Refining a minibinder against a Fibrobacter phosphoglycolate phosphatase

Target, a Fibrobacter sp. phosphoglycolate phosphatase (possibly one domain of it): MLPELDKVKGIIFDLDGTLYRMRWYMRPFLIIMLFPHIIRLPRFLKIRGRYAGVNLESSAALYQEVVKQLAPIEKKTEETLLHWIDKHFYRAFVDVMFFLRNSRPHLNKTLQMLKRHGIKLAVLSDYDRIPERLDKLKIDKSVFSTMTSSESFGALKPSPVPFKKIASDWNLDPSEVIVIGDREDTDGEGARRAGMHFIHIVENPVKSNKNSMLWKDAIKYLSF

Starting binder, 63 residues in three helices: SSDDSEEDRRILIIQYRLQLGKTIRAIRRGDSPELIRAMRNFLDAIYRAIKANDPQVLLDYLQ

Co-folded model of the target and the binder:
Amino acid sequence: MLPELDKVKGIIFDLDGTLYRMRWYMRPFLIIMLFPHIIRLPRFLKIRGRYAGVNLESSAALYQEVVKQLAPIEKKTEETLLHWIDKHFYRAFVDVMFFLRNSRPHLNKTLQMLKRHGIKLAVLSDYDRIPERLDKLKIDKSVFSTMTSSESFGALKPSPVPFKKIASDWNLDPSEVIVIGDREDTDGEGARRAGMHFIHIVENPVKSNKNSMLWKDAIKYLSF
Amino acid sequence: SSDDSEEDRRILIIQYRLQLGKTIRAIRRGDSPELIRAMRNFLDAIYRAIKANDPQVLLDYLQ
């Protein structure tokens, strides 16, 4: 059961698919923008995805594991692939955010109201470059006390490590924290493992779940 | 919805212009004919999706 909003002291937002609406063109645009490395992108994402929920304890350890597997397939050095991730993948990922701006009605107004009521706000994404991506999305990043990635921990969702670290830094009990995200298998499971509440953002009104809701309904719940 | 359809078409036009700029810069750098031809093929696929007013045209091309 979701708590009354006046009992909530912290909110952790997922970024991708949550603070903006995931659109069909996102993957095709990333592929086009990363040309000529069209096949490298899905290979990279597949290998990276093998570490979901695994705590490798550092970003360096995570990306060493990823490039160790990617390098033979791509017939490139690990150094070349680390450079590609840092400079080319992330540049494209930041730039594609431009197309996804303004896709969540009333977002900035809601975030600003939550902050005014003393609720601590964070972004936790599996992917980094969060301040730059928020800027491209026209999201007011000044409201967030924490903008961090699970990859910076080397502990991709659903690992509870980044969730627990945020609550600890806030000096909050996990039961005072809500995670808002678009995926049950990453955000929802990570919230469950961390002892936090979870709101599942969906795009279609399908089954009535206590914790699943459309963005417009989440905005209503987050209103004082 | 119709609002999504109009926005999607505008988004495709913006991407087309960005890729056109990239293609022009690749030509000016003297990049390989194979690379430039592939870039032109991407431009054509985006253009066809815009003209058809159907984003599935682009999705099918990238399959």

The site was a largely hydrophobic stretch of the target from Trp24 to Pro36, together with nearby Phe99 and the positively charged Arg21 and Arg23. All structures and binding effects here were computed, and none was measured. Each round applied replacements to the best binder so far, called the reference.

Round 1. I11R/K22V changed helix 1, where Ile11 lay against target Tyr25, Phe29 and Phe99, and Lys22 hydrogen-bonded to the backbone of target Met33. The variant was predicted to rank far below the reference, with no reliable binding geometry. Burying a charge among aromatic rings was probably costly, and valine had no side-chain hydrogen bond donor, but the two effects could not be separated.

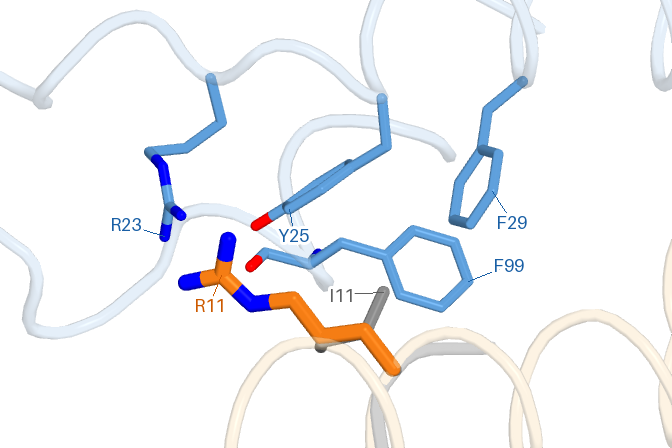
I11R overlaid on the reference pose near target Arg23, Tyr25, Phe29 and Phe99, with the old side chain gray, the new one orange and target residues blue. Each close-up shows one of several predicted models, with close polar atoms joined by dashes; some don't hold up in repeat predictions, and the text doesn't count them.

Round 2. The binder was altered by L35V/M39V/P55V. Leu35 and Met39 in helix 2 had touched target Phe35, and Pro55 in helix 3 had touched target Trp24. Its predicted grip loosened drastically, and it could not be placed with confidence. Valine is short and a modest helix former, so it may have supported the Phe35 ring poorly.

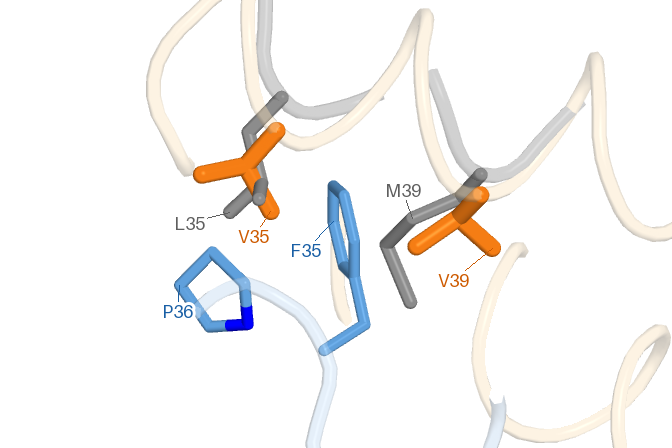
M39V and L35V overlaid on the reference pose beside target Phe35 and Pro36.

Round 3. I11M/I14S/Q15F replaced Ile11 in its aromatic cluster, Ile14 against target Phe98 and Phe99, and Gln15 against target Phe29. The set improved predicted binding and became the reference. The pose shifted: Met11 now met target Trp24, Tyr25 and Phe99, Ser14 had no lasting contact, and Phe15 spread across target Trp24, Tyr25, Pro28, Phe29 and Ile32. Binder Leu18 moved from target Phe99 to Ile32. A flexible methionine and a broad ring plausibly fitted this nonpolar surface well, though neither was tested alone.

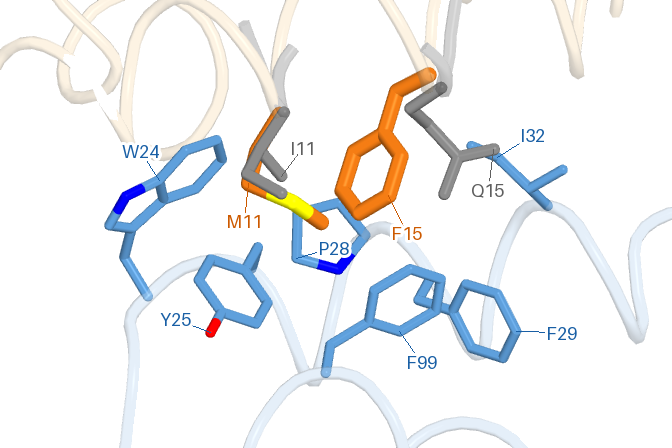
Q15F and I11M, with the old binder laid onto the new pose, among target Trp24, Tyr25, Pro28, Phe29, Ile32 and Phe99.

Round 4. D8H/L20K replaced Asp8, which formed a salt bridge with target Arg23 and both hydrogen-bonded to and rested on target Trp24, and Leu20, which lay outside the interface. When they were introduced, predicted binding declined. His8 still touched the tryptophan but made neither polar interaction, while Lys20 stayed clear of the target. The missing negative charge was the likelier cause.

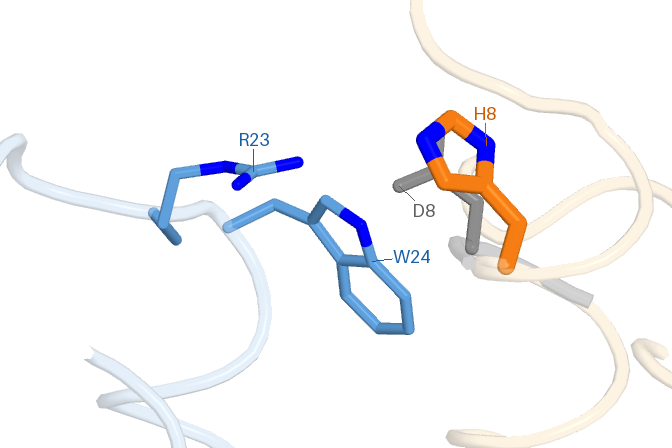
D8H beside target Arg23 and Trp24.

Round 5. D4E/D8H/K22Y changed Asp4, paired with target Arg21, Asp8, paired with target Arg23, and Lys22, now against target Ile32. Under these replacements, the modelled interface became much weaker. Glu4 found no stable partner, His8 kept the hydrogen bond to target Trp24 but no salt bridge, and Tyr22 touched target Ile32 and Met33. Losing both ion pairs probably outweighed any added packing.

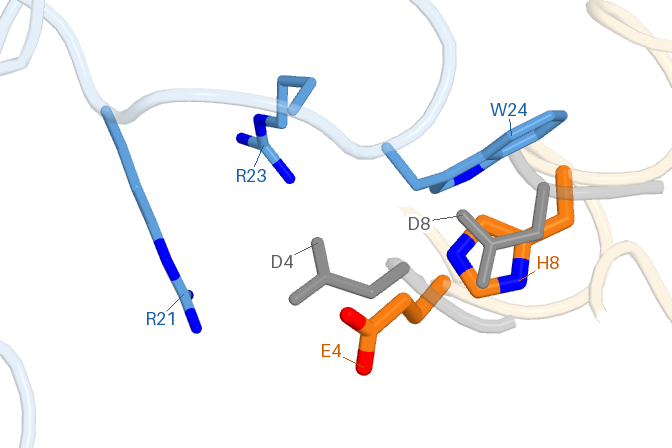
D8H and D4E near target Arg21, Arg23 and Trp24.

Round 6. A38D/P55I replaced Ala38, against target Phe35, and Pro55, against target Trp24. The variant was predicted to rank below the reference. Both new residues kept those neighbors, but binder Asp8 lost its salt bridge with target Arg23. That indirect loss may have mattered, as may placing a carboxylate against a phenyl ring.

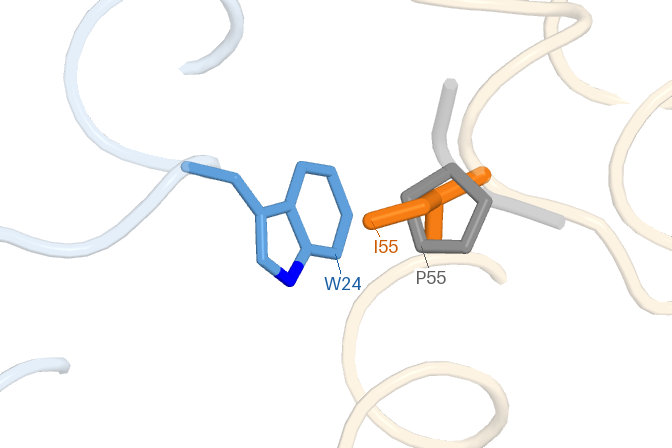
P55I next to target Trp24.

Round 7. M11F/K22H/L35K altered Met11 (touching target Trp24, Tyr25 and Phe99), Lys22 (target Ile32) and Leu35 (target Phe35 and Pro36). The binder's computed grip was greatly loosened. Phe11 and His22 retained the same partners, while Lys35 kept only the proline. Losing nonpolar cover on target Phe35 was one possible cause, and a rigid ring at position 11 may also have fitted less well.

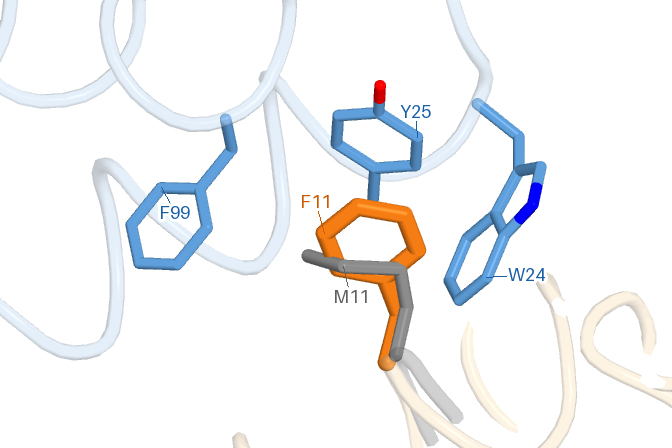
M11F among target Trp24, Tyr25 and Phe99.

Round 8. M11I/F15Q/L18M restored the starting residues in place of Met11 and Phe15, both set among the target's aromatic rings, and changed Leu18, which touched target Ile32. The combination severely impaired predicted binding and gave no trustworthy pose. It may have removed too much central packing, particularly with only a serine at position 14.

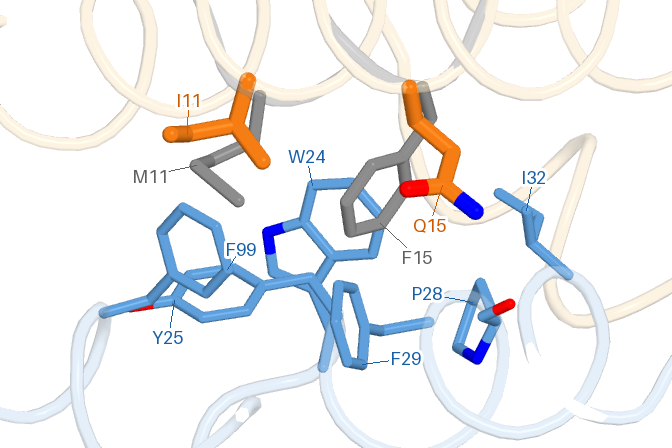
F15Q and M11I overlaid on the reference pose among target Trp24, Tyr25, Pro28, Phe29, Ile32 and Phe99.

Round 9. S14I/L18M changed Ser14, which had no regular partner, and Leu18, against target Ile32. When this pair was introduced, predicted binding improved, and it was carried forward. Ile14 only grazed target Phe99, but Met18 reached target Phe29, Ile32 and Met33. The longer, unbranched chain probably filled that patch better, although isoleucine may have contributed. L18M alone therefore seemed an unlikely explanation for round 8.

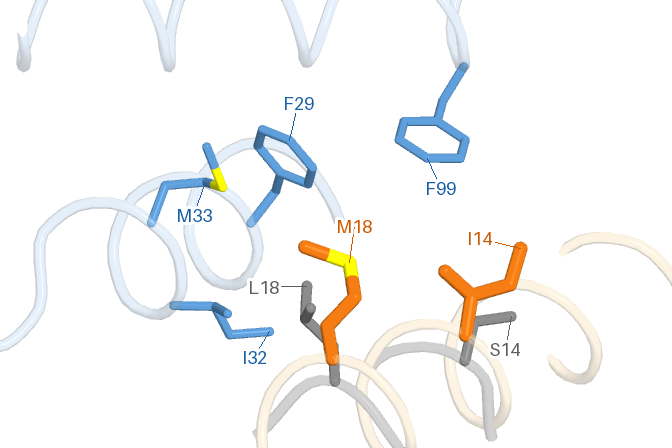
L18M and S14I near target Phe29, Ile32, Met33 and Phe99.

Round 10. M11F/L12G/M39Q replaced Met11 in the aromatic cluster, Leu12 on target Trp24 and Met39 on target Phe35. The interface was predicted to become far weaker, and no dependable complex emerged. Glycine could have destabilized helix 1, and glutamine put a polar group by a nonpolar ring. Phe11 had now appeared in two large declines, though never alone.

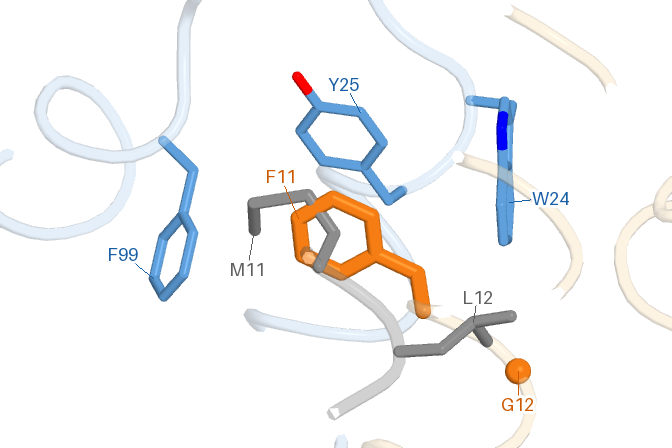
M11F and L12G near target Trp24, Tyr25 and Phe99.

Round 11. D8N/M11I/F15Q removed the charge that Asp8 offered target Arg23 and again replaced Met11 and Phe15, which shared target Trp24 and Tyr25. The binder was predicted to rank well below the reference, and its placement was uncertain. Asparagine could not form the salt bridge, and branched isoleucine may have reached less far than methionine.

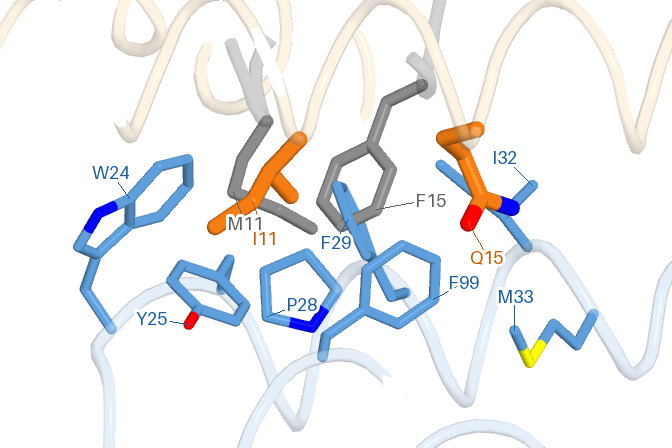
F15Q and M11I among target Trp24, Tyr25, Pro28, Phe29, Ile32, Met33 and Phe99.

Round 12. The binder was altered by L12Q/L35M, at leucines touching target Trp24 and target Phe35 and Pro36, respectively. Its predicted grip stayed about the same, so the reference was retained. Both new side chains kept those partners, while small gains and losses occurred elsewhere. Methionine presumably preserved the nonpolar cover, and position 12 apparently tolerated a polar chain of similar length.

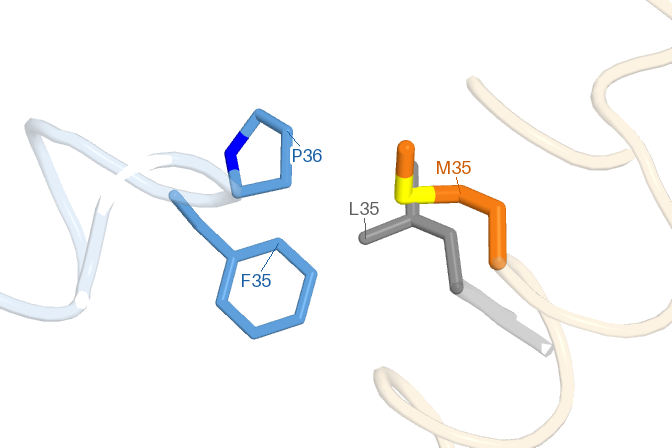
L35M beside target Phe35 and Pro36.

Round 13. D4Q/E7L/L59Y replaced Asp4, paired with target Arg21, Glu7, paired with target Arg23 and hydrogen-bonded to target Tyr25, and Leu59, on target Trp24. The set impaired computed binding. Gln4 merely brushed target Arg23, Leu7 and Tyr59 made no lasting contact, and binder Asp8 lost its salt bridge too. Dismantling the charged network was the likely main cost.

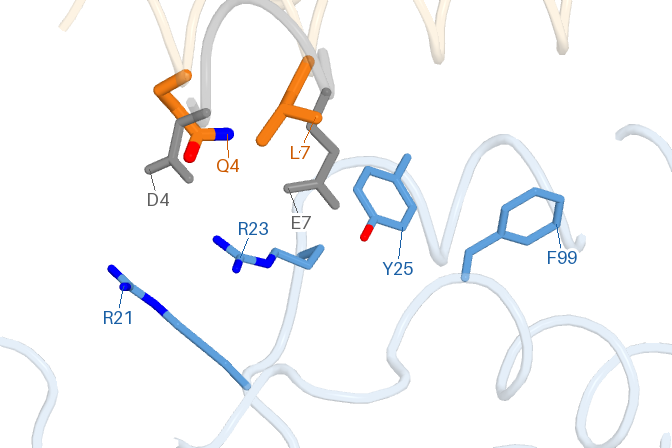
E7L and D4Q near target Arg21, Arg23, Tyr25 and Phe99.

Round 14. D4E/F15Q/K22Y changed Asp4 at target Arg21, Phe15 in the middle of the site, and Lys22 on target Ile32 and Met33. When these were introduced, predicted binding improved, giving a new reference. Glu4 kept the salt bridge and Tyr22 lay on target Ile32. Gln15 touched target Trp24, Phe29 and Ile32 and hydrogen-bonded to the backbone of target Tyr25, while binder Met11 and Ile14 gained contact with target Phe29. That bond and the closer packing may have repaid the loss of the ring. In hindsight, suspicion shifted toward D8H in round 5 and M11I in rounds 8 and 11, although the backgrounds differed.

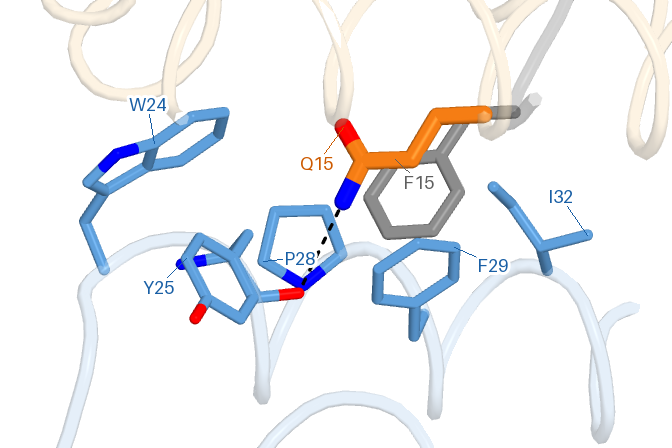
F15Q among target Trp24, Tyr25, Pro28, Phe29 and Ile32.

Round 15. M18F/L35F/L58I replaced Met18 (on target Phe29, Ile32 and Met33), Leu35 (on target Phe35) and Leu58 (on target Pro28). Under this combination, the predicted interface became far weaker, with no credible pose. Two bulky rings may have crowded the interface, but there were no contacts to confirm it.

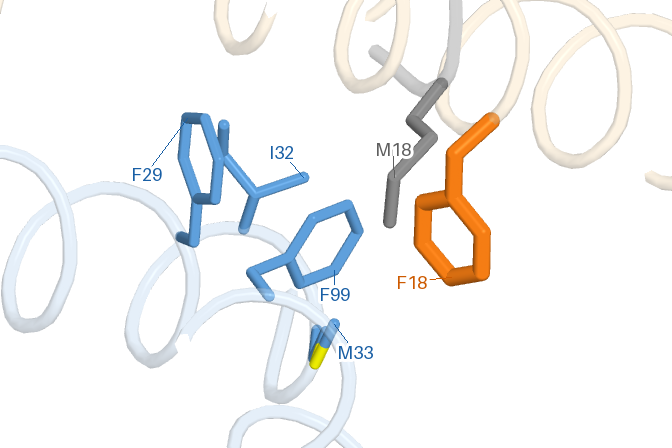
M18F near target Phe29, Ile32, Met33 and Phe99.

The best design overall came from round 14. It differed from the start by D4E/I11M/L18M/K22Y, had a confidently modelled interface and was predicted to bind far better.

Final binder: SSDESEEDRRMLIIQYRMQLGYTIRAIRRGDSPELIRAMRNFLDAIYRAIKANDPQVLLDYLQ

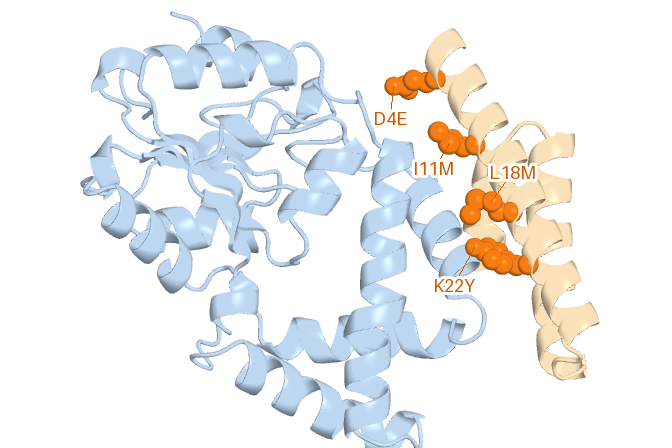
The final complex, with the target pale blue, the binder pale orange and side chains that differ from the start as orange spheres.

Although every replacement was tested in combination, the predictions favored a consistent pattern. Helix 1 carried much of the interface, with acids at binder positions 4, 7 and 8 facing target Arg21 and Arg23. Flexible methionines suited positions 11 and 18, with isoleucine at 14, covering the surface around target Phe29, Ile32 and Phe99. Position 15 accepted phenylalanine or, alongside Met11, a hydrogen-bonding glutamine, and position 22 accepted lysine or tyrosine.

In helix 2, the predictions favored nonpolar cover for target Phe35: leucine or methionine at 35, alanine at 38, methionine at 39 and phenylalanine at 42. Pro55 and the leucines of helix 3 enclosed target Trp24 and Pro28. They argued against neutralizing the acids, placing charges at 11, 35 or 38, shortening the side chains at 35 and 39, and putting rigid rings at 11 or 18.